The target is a type II toxin-antitoxin system RelE family toxin from Methanoregula.

Target sequence: MTYTIVANPEVEATFGKMAKKDVARFGQIIKKLQELGENPAIGKPLHRPMQGLRRVHIGHFILTYKFEKKKGLITLVDYAHHDEAYS

Starting nanobody, numbered sequentially: QVQLVESGGGLVQPGGSLRLSCAASGISIVLYTLGWYRQAPGKQRELVARSNPLGSTTYADSVKGRFTISRDNDKSTVYLQMNSLKPEDTAVYYCNIGSVGARSEDDAISWGQGTQVTVSS

This is the structural model for those sequences.
Amino acid sequence: MTYTIVANPEVEATFGKMAKKDVARFGQIIKKLQELGENPAIGKPLHRPMQGLRRVHIGHFILTYKFEKKKGLITLVDYAHHDEAYS
Amino acid sequence: QVQLVESGGGLVQPGGSLRLSCAASGISIVLYTLGWYRQAPGKQRELVARSNPLGSTTYADSVKGRFTISRDNDKSTVYLQMNSLKPEDTAVYYCNIGSVGARSEDDAISWGQGTQVTVSS
């Protein structure tokens, strides 16, 4: 089963700029998203108050997401540099 | 609610050109595989062209060198430039949007209504 991936507006805007200005990093992101679409459980689960969210590393950045098995849907919630994601 | 609206179809003479457009609303296309498919009367729907988010493209052998898929992420629009049209290109043309991991038309988030292309003298 391949999950459908959607992003919140801020993440989508960030990726849109990156697709133009940092193609190498955008390629890493797309490759990871393809992996997530096949197996969304690979990310590290988060605890309260962020239960239901998961994180994966993409280089020095952290992608935070959730998935809904019944809907076959992954929602990308946040994309931030490692230093900013843990502040 | 994602909506796709195709336009640019019509009647054209053999050797002519058309540019199809597919405007997406309710979604930004930057993450998605985009596709053009076609169906002639009495035939199965077939892939014409596919573009992944990284810009890699796939074309049916019958259209290679004549058709070009492209996308404009800022306008949420995908295009099919069709040159050197032949009578066998006559069909209803559909666009679709699939997820990043989409491999086939079965993984499509949304399909357009279709636009008729007729190539005839």

None of these binders has been made or assayed; all structures and binding effects are predictions.

What do the nanobody mutations I27F and L54V do? I27 in CDR1 grazes target E12, while L54 in CDR2 rests on target F26, G27 and I30.

Result: Predicted affinity is essentially unchanged, so the starting design remains the incumbent. F27 finds no lasting contact. V54 keeps target F26 and I30, suggesting that a smaller hydrophobic side chain suffices.

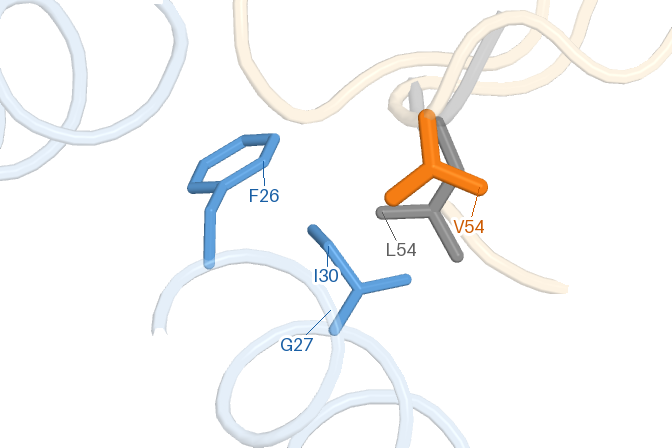
L54V beside target F26, G27 and I30, with the old side chain gray, the new orange and the target blue. Throughout, dashed lines are the polar contacts of just the one model drawn; the discussion ignores those that don't recur across predictions.

How do P53K, L54Y and R103I fare? P53 shares target I30 with L54, and R103 in CDR3 has no steady partner.

Result: The variant is a far poorer predicted binder, with no reliable placement. Charge and bulk may suit this hydrophobic patch badly, but no mutation can be singled out.

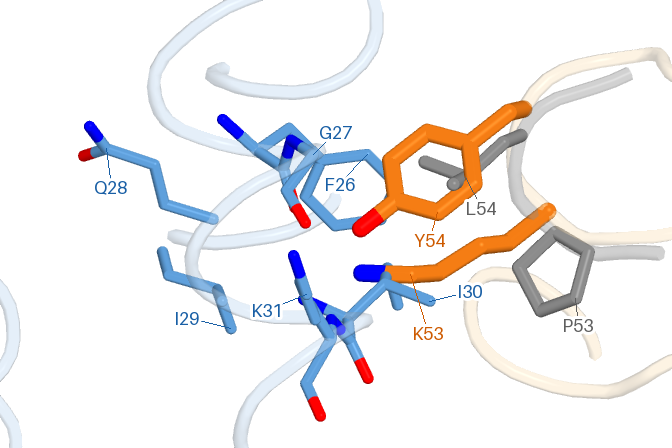
L54Y and P53K overlaid on the earlier pose, near target F26, G27 and I30.

What about V30L with G101A? V30 in CDR1 leans on target F26; G101 in CDR3 makes no steady contact.

Result: The modelled interaction gets stronger, and this becomes the incumbent. L30 adds target F15 and G16, and A101 reaches target Q34. The extra packing probably outweighs Y32's lost hydrogen bond to the target's I5 backbone.

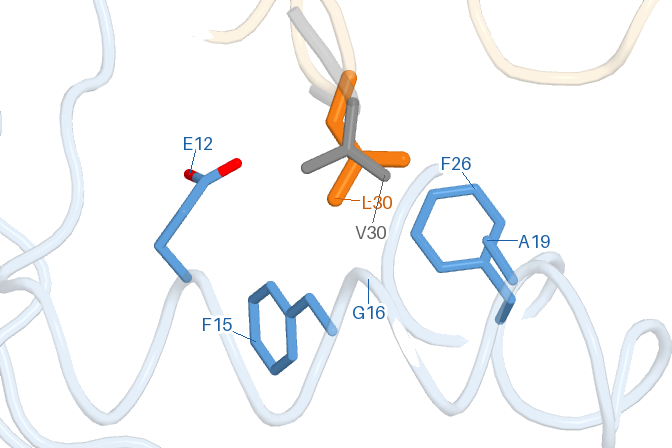
V30L among target F15, G16 and F26.

Do N52D and R103K matter? N52 in CDR2 only brushes target Q34, and R103 has no regular partner.

Result: The pair is predicted to boost binding and is carried forward. D52 still brushes Q34, K103 just reaches target E38, and A101 gains target G37. Lysine complements glutamate's charge, but such faint contacts leave the gain largely unexplained.

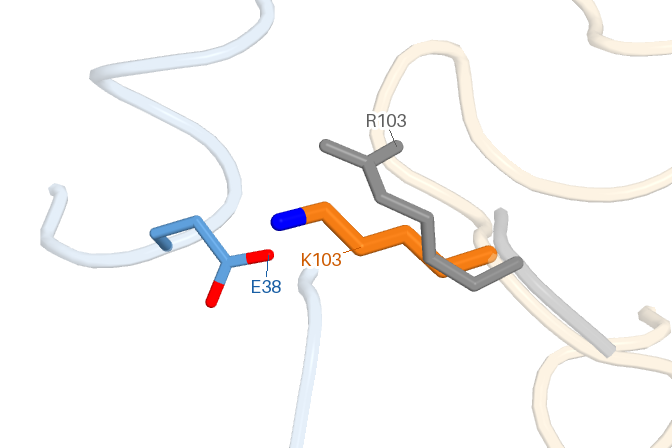
R103K near target E38.

What follows from L31Q and A101V? L31 lies against target F15 and L33, and A101 against target T2, Q34 and G37.

Result: Predicted affinity is much lower, and no dependable pose emerges. A polar amide may be unwelcome among hydrophobic residues, or valine may crowd alanine's space.

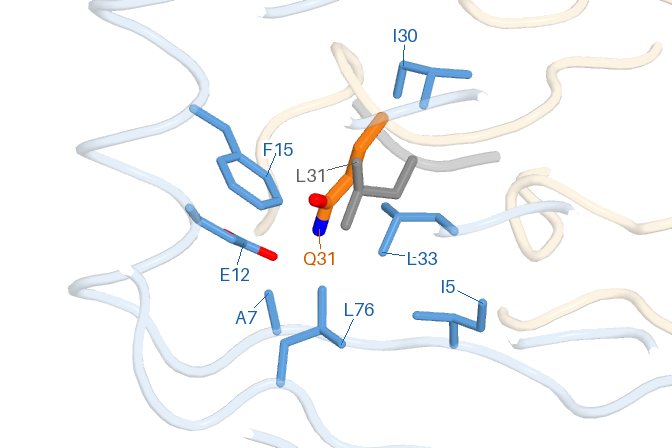
L31Q near target I5, F15 and L33.

How does the incumbent respond to L30Q and S99Y? L30 touches target E12, F15, G16 and F26, while S99 in CDR3 hydrogen-bonds to the target's Y3 backbone.

Result: The modelled interaction gets much weaker. Q30 hydrogen-bonds to target E12 and G16 but leaves F26; Y99 lies along target T2, Y3 and T4 without serine's bond. The new contacts apparently cannot replace the old.

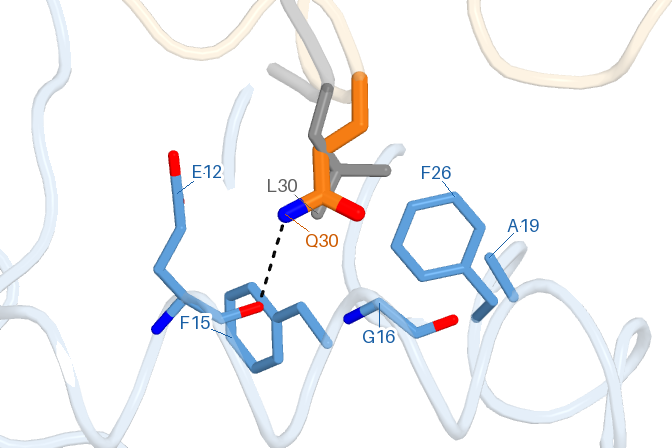
L30Q among target E12, F15, G16 and F26.

What happens with S28F, L54Q and S99I? S28 hydrogen-bonds to target E12, L54 covers target F26, G27 and I30, and S99 bonds to the target's Y3 backbone.

Result: This is a much poorer predicted binder. F28 and I99 merely rest against target E12 and T2, respectively, and Q54 only skims target G27. Lost hydrogen bonds and lost hydrophobic cover could both contribute.

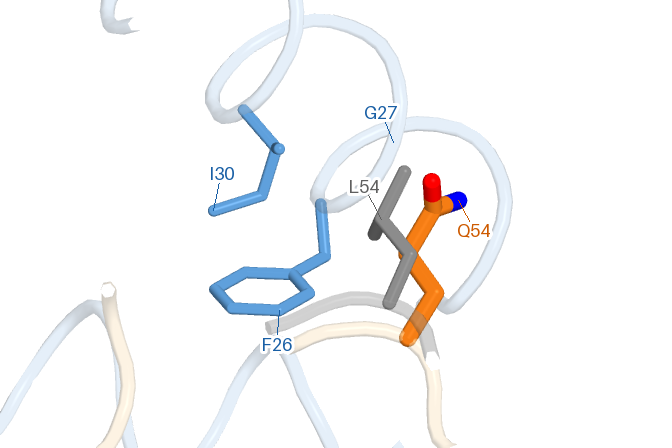
L54Q beside target F26, G27 and I30.

What does D107E do alone? D107 in CDR3 lightly touches target T2.

Result: Predicted affinity holds level, and the incumbent stays. The longer E107 hydrogen-bonds to T2, but a bond at the target's chain end may be worth little.

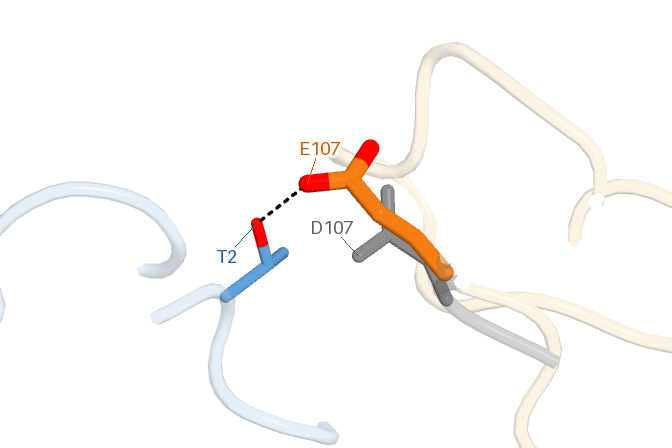
D107E near target T2.

How about S99R and A101L? S99 holds the target's Y3 backbone, and A101 meets target T2, Q34 and G37.

Result: Together they are predicted to diminish binding. R99 bonds to the target's T2 backbone instead, and L101 touches target I30 and Q34. Nanobody contacts with target T4, I5 and F15 disappear, suggesting that the larger side chains disturb the fit.

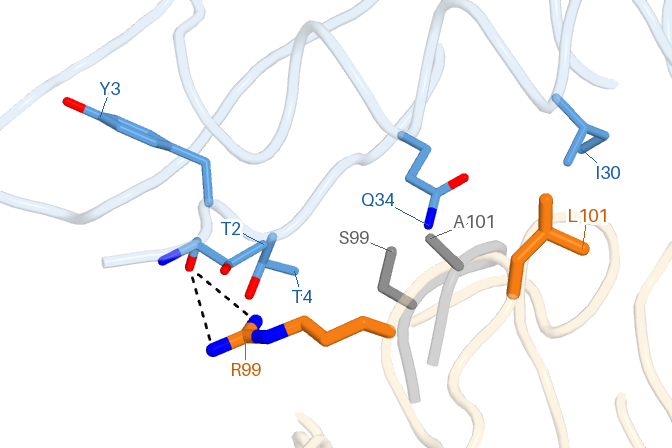
A101L and S99R near target T2, Y3, I30 and Q34, with the old binder overlaid on the new pose.

Where do L54Y and S99G lead? L54 spans target F26, G27 and I30, and S99 supplies the bond to target Y3.

Result: The modelled interaction gets far weaker. Y54 keeps G27 and I30 but loses F26, and G99 has no stable contact. Either loss might be responsible.

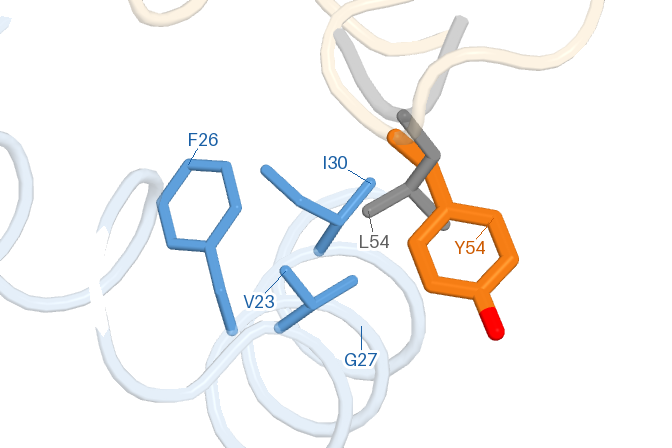
L54Y beside target F26, G27 and I30.

What is the effect of L30K and P53W? L30 nestles among target E12, F15, G16 and F26; P53 rests on target I30.

Result: Predicted affinity is far lower, and the pose becomes uncertain. Burying lysine's charge is plausibly costly, as is fitting tryptophan into proline's space.

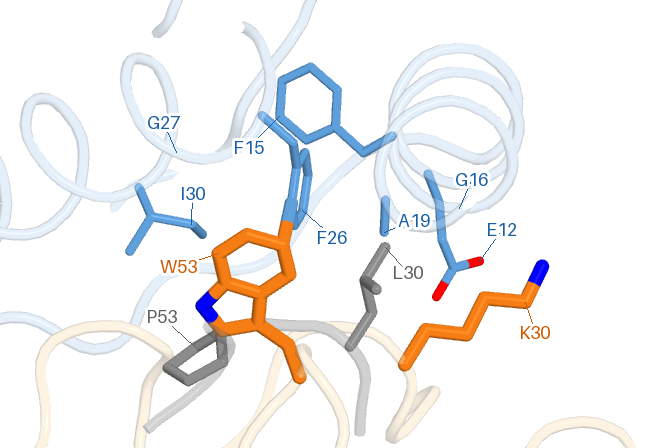
L30K and P53W near target F15, F26 and I30.

Does L54M change anything? Here the leucine over target F26, G27 and I30 becomes a flexible, similarly sized residue.

Result: It is an equally good predicted binder, and the incumbent stays. M54 retains those partners, so, as with valine, moderate size and hydrophobicity seem sufficient.

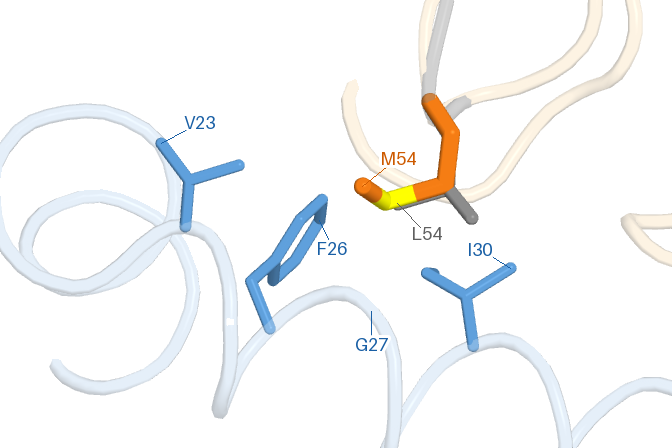
L54M beside target F26, G27 and I30.

What does Y32Q do? Y32 in CDR1 now only skims the target strand at T4, I5 and V6.

Result: This is a better predicted binder and the new incumbent. Q32 hydrogen-bonds to the target's I5 backbone, and L31 regains target F26. A flexible amide probably suits the strand's exposed backbone better than a bulky ring does.

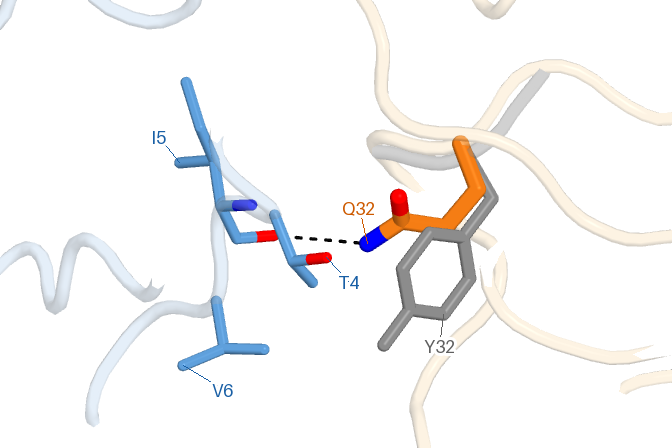
Y32Q along target T4, I5 and V6.

How do P53V and S99G combine? P53 contacts target I30, while S99 bonds to the target's Y3 backbone.

Result: Predicted affinity is lower. V53 adds target F26, but G99 gives up the bond, and a salt bridge between K103 and target E38 disappears. Every replacement of S99 accompanies a decline, which suggests serine matters, though none is tested alone.

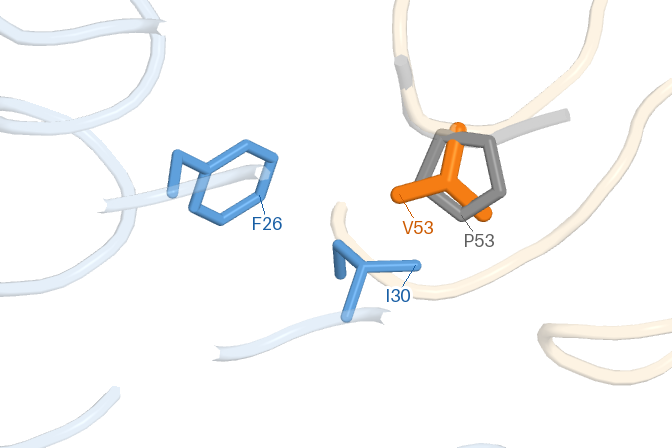
P53V beside target F26 and I30.

What comes of I109A? I109 in CDR3 lies against target T4.

Result: The modelled interaction gets weaker. A109 scarcely reaches T4, so isoleucine's larger nonpolar surface is probably useful here.

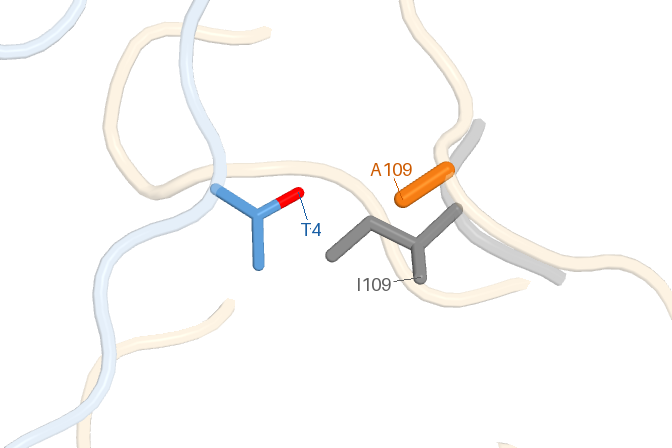
I109A near target T4.

What does D107E do in the present incumbent? D107 still only grazes target T2.

Result: Predicted affinity is again about the same, and the mutation is not kept. This time E107 also just grazes T2, and K103 loses its bridge to target E38.

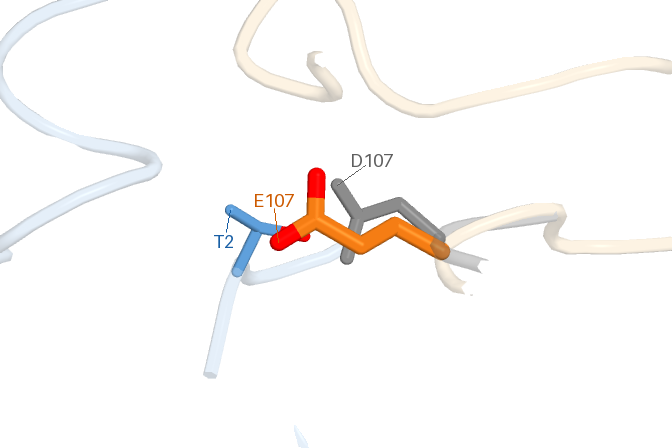
D107E beside target T2.

And if T33I and G98L accompany D107E? Neither T33 in CDR1 nor G98 in CDR3 steadily touches the target, and D107 brushes target T2.

Result: The trio is predicted to boost binding and becomes the incumbent. E107 hydrogen-bonds to T2, while I33 and L98 make no steady target contact. Since D107E alone is neutral, the others may help by shaping the loops; the contacts do not explain the gain.

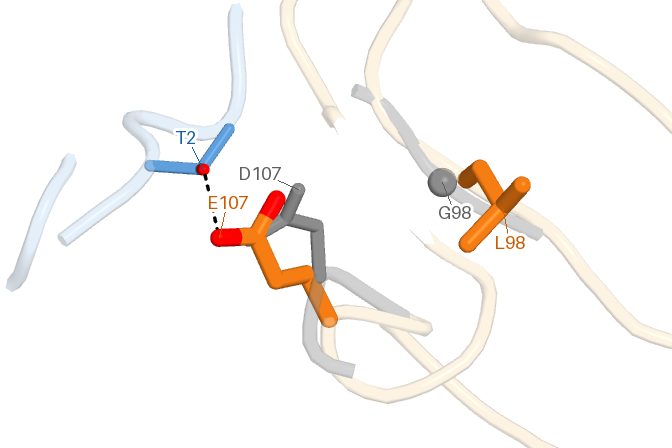
D107E and G98L, shown with target T2.

What do L31W and V100Y bring? L31 sits against target F26 and L33, and V100 in CDR3 against target Q34.

Result: They are predicted to diminish binding sharply. W31 spreads over target I5, V6, A7, F15 and L33 and bonds to the I5 backbone, while Y100 adds target I30 and a backbone bond to Q34. Yet Q32 loses its bond to I5, and I27 and L30 also lose contacts. The large rings likely displace well-fitted neighbors.

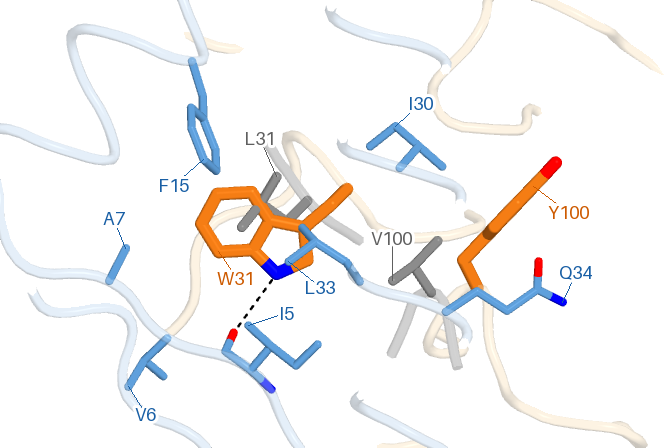
L31W and V100Y near target I5, F15, L33 and Q34.

The best design is the incumbent from the T33I, G98L and D107E step, which also carries V30L, Y32Q, N52D, G101A and R103K. It is a far better predicted binder than the start, with a confidently modelled interface.

Final sequence: QVQLVESGGGLVQPGGSLRLSCAASGISILLQILGWYRQAPGKQRELVARSDPLGSTTYADSVKGRFTISRDNDKSTVYLQMNSLKPEDTAVYYCNILSVAAKSEDEAISWGQGTQVTVSS

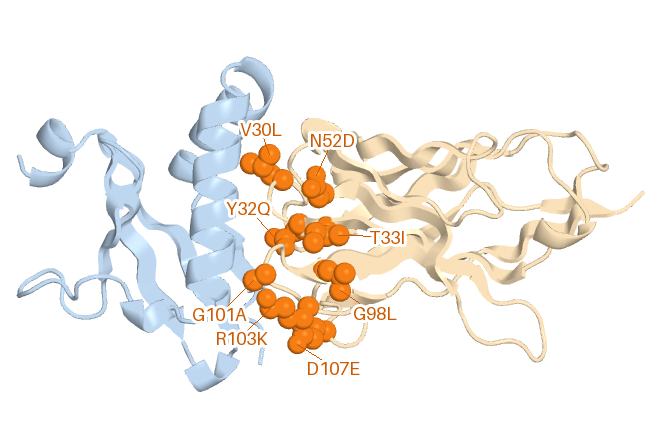
The final complex, target pale blue and nanobody pale orange, with mutated side chains as orange spheres.

For this target, the predictions favor moderate-sized hydrophobic side chains over the helical patch around F15, F26, I30 and L33: leucine at nanobody positions 30 and 31, proline at 53, and leucine, valine or methionine at 54. Compact V100 and A101 suit the surface around target Q34 and G37.

Along the target's first strand and the loop before it, they favor hydrogen bonds from Q32 and S99 to the backbone, with I109 covering target T4. The modelled interface also pairs S28 with target E12, framework D74 with target K20, and K103 with target E38, though none is tested in isolation.

The changes to avoid, judging mostly from combined mutations, are polar or charged residues on the hydrophobic patch, large rings at nanobody positions 31, 53, 54 and 100, replacing S99 and trimming I109. Extra contacts alone do not ensure higher predicted affinity.